The target was General secretion pathway protein I from Yersinia aldovae, or possibly one domain of it: MYVVNEQLIMVRNLDKKMICYWGADNILTEMKINGVRQSGEWLKGRESMANRQWYWQSKEAISHNEKIGIIIIEVREYEGDVPPCSSLMGYRVIDG

The starting binder was a nanobody of 126 residues: EVQLQASGGGLVQAGGSLRLSCAASGRTSNPLNMAWFRQAPGKEREFVTAINRLRNRISYTDSVKGRFTISRDNAKNTVYLEMNSLKPEDTAVYYCATPKEYFRDEVGNEEAYDYWGQGTQVTVSS

Folding the sequences together gives this model.
């Protein structure tokens, strides 16, 4: 009984981390594939994953030479969590 | 902080076509969710169509499928509703709307939308 409870806790924690990572990676990928441009302010959203509400935010900063966009994605289980459950950084080429 | 301006309404004969525009302005990110709703006199406001730019996904209510097309001009931050084969029952004030925060689902739920345009009248005569 005790060993089973520890296995359930481990599976639950792994599931949480995986959900957060997949959420962040999916948002980043969709932004790059669908050409979604952002201002320098945080874009906020909600996502329902695994029957729970998750909170994400994304920010894009343009490099000094305006050729590279740096995209940061954060996913949180609860709004305001510090640190976020996952944080992912991506890059895209900004082309005319 | 997002301001929406719907335009392009007018009077048209049944079977005709009309193109509505919804321009978004203000200091905000490009809206990822945009929807059209309509309200006929004496009726509740109803969902017509929505676009989700993050997922590249479009939804239509059944009564307009095949006749209406939603599209977006990325350069102008404007969403269009092209209405073809118009019927008298399409007569309504058409509103565009966007939420404060992105959502993946609930596109037909008008309570999910925070910013609304003032509307544009579409009148279809028989």
């Amino acid at each position: 009984m005790y060993v089973v409870n520890e296995q359930l806790i481990m599976v639950r924690n792994l599931d949480k981390k995986m959900i957060c990572y997949w959420g962040a990676d999916n948002i980043l990928t969709e932004m790059k594939i669908n050409g979604v441009r952002q201002s320098g302010e945080w874009l906020k959203g909600r996502e329902s994953m695994a029957n729970r509400q998750w909170y994400w935010q994304s920010k894009e900063a343009i490099s000094h030479n305006e050729k590279i966009g740096i995209i940061i994605i954060e996913v949180r289980e609860y709004e305001g969590d510090v640190p976020p459950c996952s944080s992912l950084m991506g890059y895209r080429v900004i082309d005319g | 902080e997002v301001q929406l301006q719907a335009s392009g309404g007018g009077l048209v004969q049944a079977g005709g076509s009309l193109r509505l525009s919804c321009a978004a302005s203000g200091r905000t990110s490009n809206p990822l969710n945009m929807a059209w709703f309509r309200q006929a006199p004496g009726k509740e406001r109803e969902f017509v169509t929505a676009i989700n730019r993050l997922r590249n996904r479009i939804s239509y209510t059944d009564s307009v499928k095949g006749r209406f097309t939603i599209s977006r001009d990325n350069a102008k931050n404007t969403v269009y509703l092209e209405m073809n084969s118009l019927k008298p029952e399409d007569t309504a004030v058409y509103y565009c709307a966007t939420p404060k925060e992105y959502f993946r689902d609930e596109v037909g739920n008008e309570e999910a939308y925070d910013y609304w345009g003032q509307g544009t009248q579409v009148t279809v005569s028989s």

The site on the target combined a helical face (N26, I27, E30, M31, N34), strands (L43 through S48, and W56) and loop residues (V36, R37, E41, E79). Both chains are numbered sequentially, without an antibody numbering scheme. Nothing was tested at the bench, so all structures and effects on binding are predictions.

At the start, the binder's L32 in CDR1 rested against target V36 and L43. L54 in CDR2 lay against target E30, M31 and W56, with a backbone hydrogen bond to N34. In CDR3, Y102 paired its backbone with those of target K44 and R46 and covered G45 and W56. Binder R104 formed a salt bridge with target E47, while binder E101 lay along target K44, near the like-charged E79. Each step changed the binder and was compared with the baseline, the best design up to that point.

The first step combined S29L and R55K, and the modelled interface deteriorated sharply. Binder S29 had grazed target S39, E41 and L43, and R55 had brushed target E30 and N34. The variant could not be placed reliably, so neither change could be singled out.

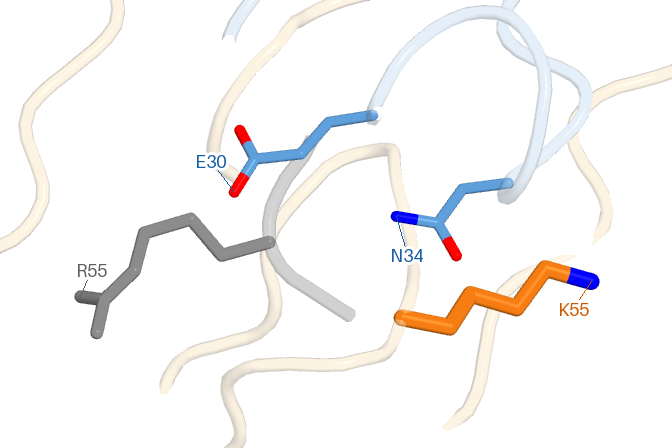
R55K overlaid on the earlier pose near target E30 and N34, with the old side chain gray, the new one orange and target residues blue. These views use one predicted model apiece and draw its polar contacts as dashes; the description keeps to bonds found in a majority of the models.

S29W, tried alone, was predicted to bind far worse. No dependable pose emerged. A large, rigid indole may have been hard to accommodate where the small CDR1 serine had skirted target S39, E41 and L43.

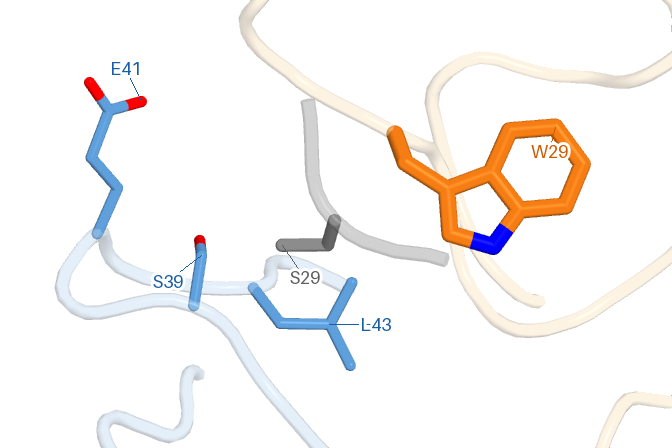
S29W overlaid on the earlier pose beside target S39, E41 and L43.

With R55S and R57T together, the modelled interface improved, and both changes entered the baseline. Serine kept arginine's light contact with target E30 and N34, while neither residue at 57 engaged the target consistently. Binder R104 lost some packing against target E47, but in the new baseline formed salt bridges to both E30 and E47. Shedding two long, charged side chains from CDR2 may have helped, although the contacts offered no clear explanation.

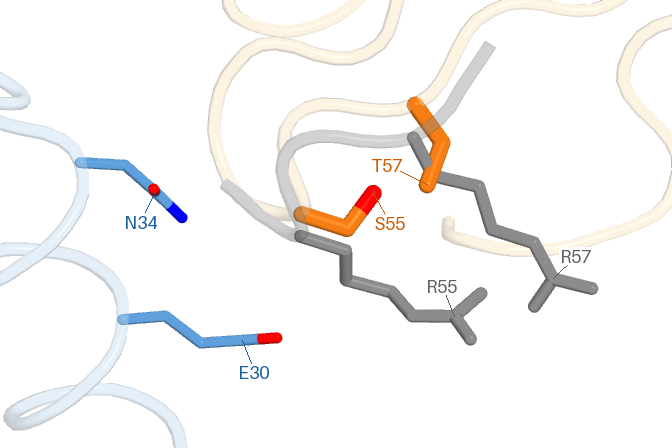
R55S and R57T with target E30 and N34.

The CDR3 pair E101Q and R104L was predicted to bind much worse. Glutamine should have relieved the repulsion between binder E101 and target E79, but leucine could not replace the salt bridges of R104 to target E30 and E47. Their removal was a plausible cause, though the changes were not separated and the variant's position on the target was uncertain.

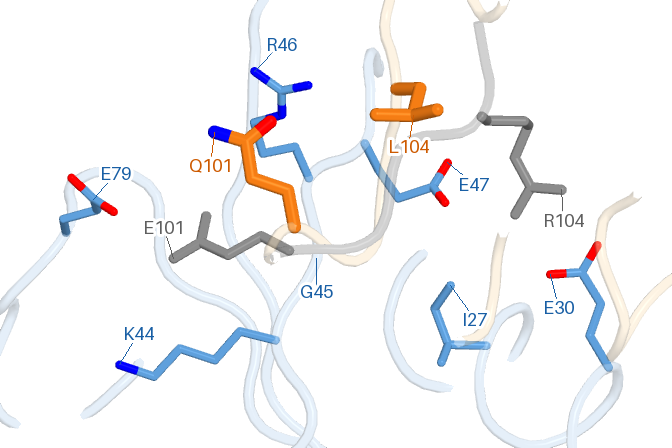
E101Q and R104L overlaid on the earlier pose, with target E30, K44, E47, E79 and their neighbours.

R27K left the modelled interface essentially unchanged and was not kept. Both residues offered a flexible, positive side chain at the edge of CDR1, and both only skimmed target E41.

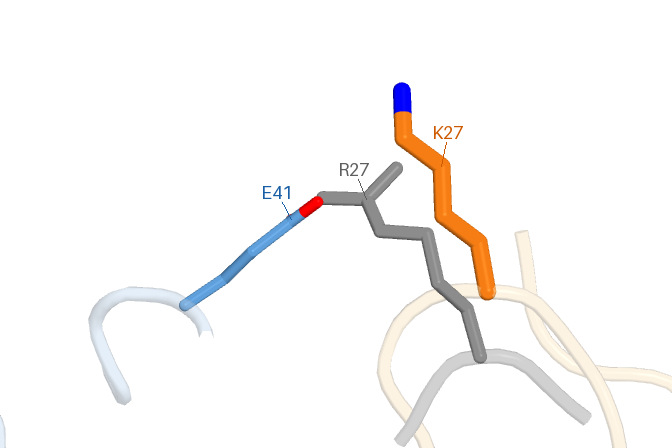
R27K near target E41.

A steep deterioration of the modelled interface followed N30S with F103Y. Binder N30 had hydrogen-bonded to the backbone of target R37, and F103 had lightly met target R46. The shorter serine might have missed that bond, or the tyrosine hydroxyl might have fitted poorly, but without a reliable pose these remained conjectures.

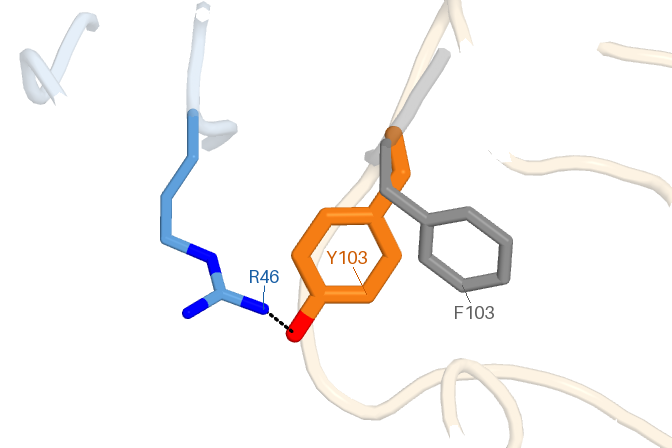
F103Y beside target R46.

R53F, in CDR2, was predicted to bind better and joined the baseline. The arginine had loosely bordered target N34, G35, V36 and R37, whereas phenylalanine kept light contact with N34 and V36 only. Binder L54 also lost its packing against target W56. The gain therefore did not appear to come from added contact; a neutral, hydrophobic side chain may simply have suited the neighbourhood of target V36 and the positive R37 better.

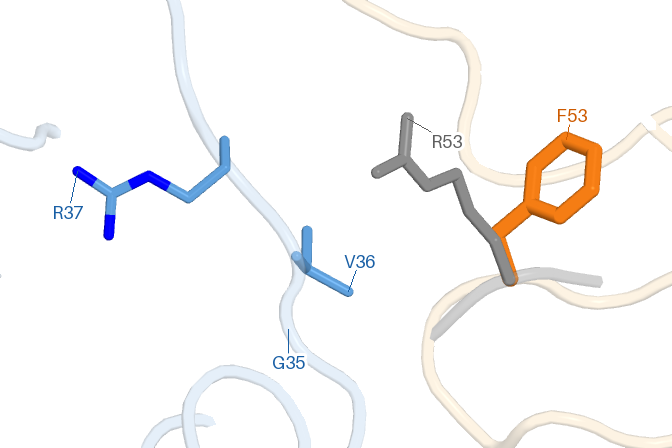
R53F with target G35, V36 and R37.

Restoring two arginines with F53R and S55R made the modelled interface deteriorate severely. The light contacts of binder F53 and S55 around target N34 gave way to an arrangement too uncertain to interpret. The result was consistent with CDR2 tolerating long, positive side chains poorly at these positions.

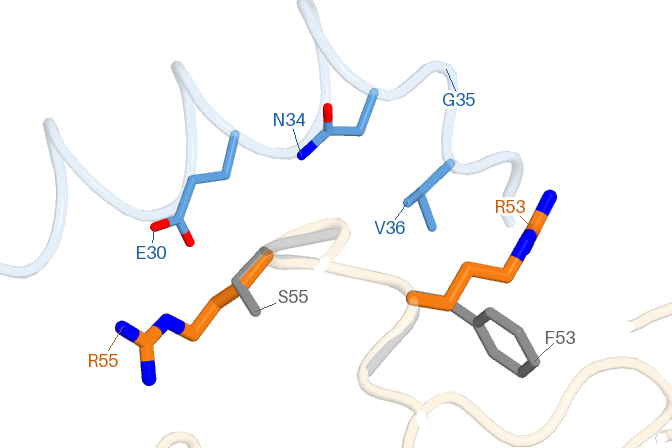
F53R and S55R with target E30, N34, G35 and V36.

After N56T, the binder was predicted to bind far worse. Its asparagine had just reached target N34, and the threonine made no lasting contact. So slight a contact hardly explained the loss, and the branched threonine may instead have disturbed the shape of CDR2.

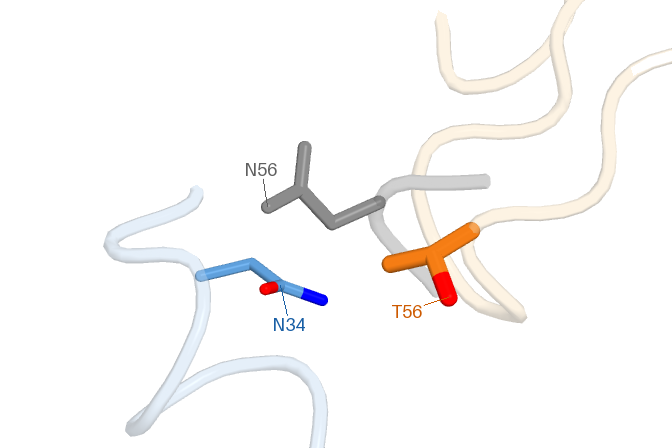
N56T near target N34.

L54H likewise brought a large deterioration in the modelled interface. Leucine had nestled against target E30 and M31 while its backbone bonded to N34, and the histidine variant found no convincing placement. A flat, polar ring was probably a poor substitute for an aliphatic side chain against methionine.

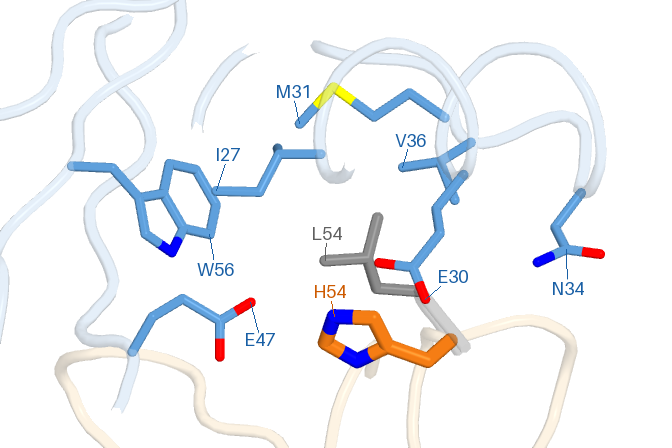
L54H overlaid on the earlier pose, with target E30, M31, N34 and surrounding residues.

The variant carrying L32T and F103L was predicted to bind much worse. In the baseline, binder L32 leaned on target L43 and F103 lay against target R46. Threonine offered less hydrophobic surface, and leucine lacked a ring to set against arginine. Either could have mattered, and the resulting pose was too doubtful to show which.

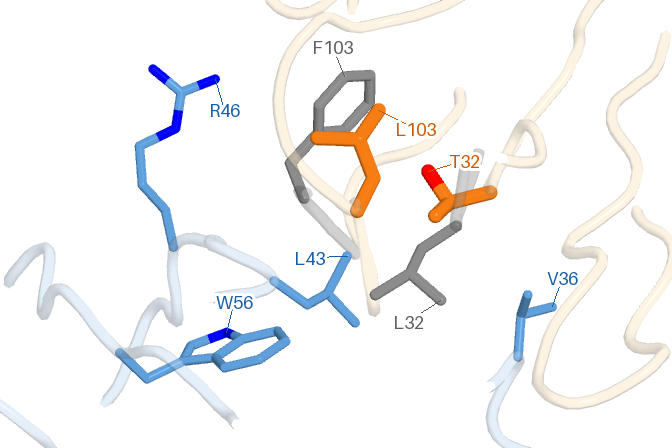
L32T and F103L with target V36, L43, R46 and W56.

When S55R was made by itself, the modelled interface deteriorated greatly. Like serine, the arginine only grazed target E30 and N34, forming no salt bridge with the glutamate. Elsewhere, binder L32 gained packing against target V36, and binder E106 gained a salt bridge to target R46. These contacts did not explain the loss, but the isolated change supported serine over arginine at 55.

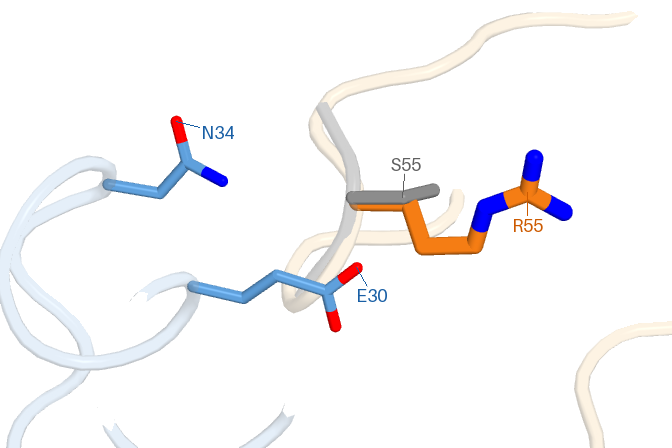
S55R with target E30 and N34.

S29R was predicted to bind about as well as the baseline and was set aside. Serine by then had no persistent contact with the target, and arginine merely reached target S39. Size alone thus seemed not to explain the tryptophan result: a flexible, polar chain might escape toward solvent, although the baseline had also changed in between.

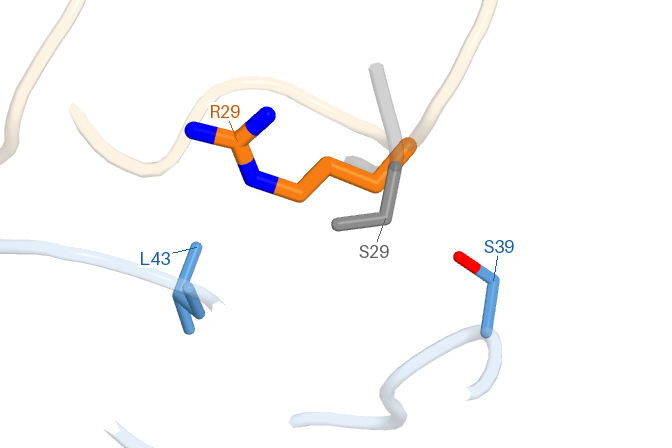
S29R near target S39 and L43.

Pairing F53L with D105T made no appreciable difference to the modelled interface, and neither was retained. Leucine preserved the light contacts with target N34 and V36, suggesting that position 53 did not require an aromatic ring. Threonine gave up the aspartate's marginal contact with target S48, and binder E106 gained a salt bridge to target R46.

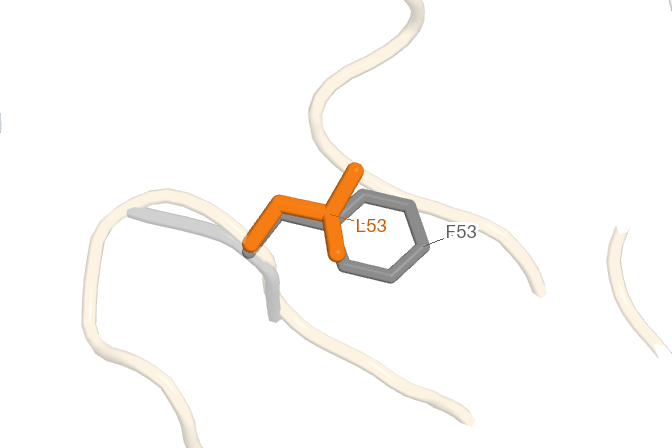
F53L, with no target residue close enough to be drawn.

With N30G and E101Y, the binder was predicted to bind worse. Tyrosine removed the like-charge pairing with target E79, hydrogen-bonded to it instead, and spread across target K44, G45, R46 and Y55. Binder N56 gained a hydrogen bond to target N34, and E106 a salt bridge to target R46. However, glycine lost the faint contact of binder N30 with target R37, and Y102 lost its packing against target G45. A more flexible CDR1 or a shifted Y102 might have outweighed the gains, but the two changes were not tested separately.

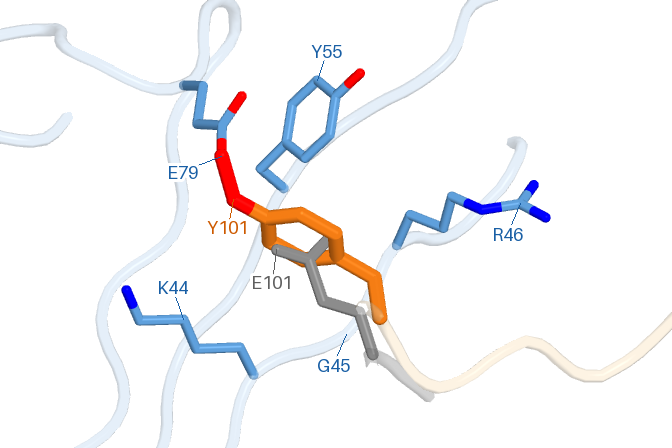
E101Y with target K44, G45, R46, Y55 and E79.

L54W caused a marked deterioration of the modelled interface, and no trustworthy pose was obtained. Tryptophan was probably too bulky for the space leucine occupied against target E30 and M31. Together with the histidine result, this suggested that shape mattered here as well as hydrophobicity.

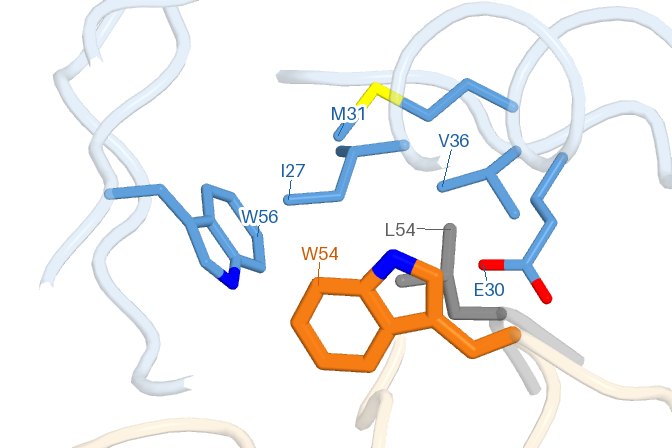
L54W overlaid on the earlier pose, with target I27, E30, M31, V36 and W56.

The best design overall carried R53F, R55S and R57T, all in CDR2. It was predicted to bind far better than the starting nanobody, although its modelled interface was only moderately certain.

Its sequence was: EVQLQASGGGLVQAGGSLRLSCAASGRTSNPLNMAWFRQAPGKEREFVTAINFLSNTISYTDSVKGRFTISRDNAKNTVYLEMNSLKPEDTAVYYCATPKEYFRDEVGNEEAYDYWGQGTQVTVSS

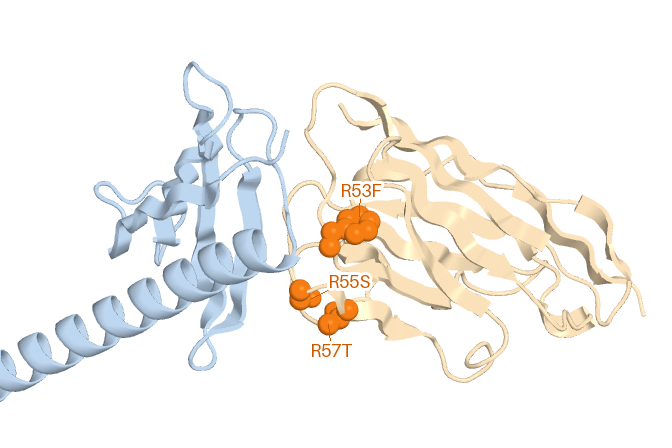
The final complex, with the target pale blue, the binder pale orange and side chains that differ from the start as orange spheres.

For this target, the predictions favored a binder with leucine at 54 against the target helix at E30 and M31, and Y102 paired with the target strand at K44 and R46, though Y102 itself was never varied. They also favored keeping hydrophobic L32 against target L43, aromatic F103 against target R46, and positive R104 between target E30 and E47, each of which was tested only alongside another change. Around these anchors, the preferred CDR2 had a neutral hydrophobic residue at 53, a small serine at 55 and asparagine at 56. The substitutions to avoid were arginine at 53 or 55, histidine or tryptophan at 54, threonine at 56 and tryptophan at 29. Additional contacts alone did not ensure better predicted binding.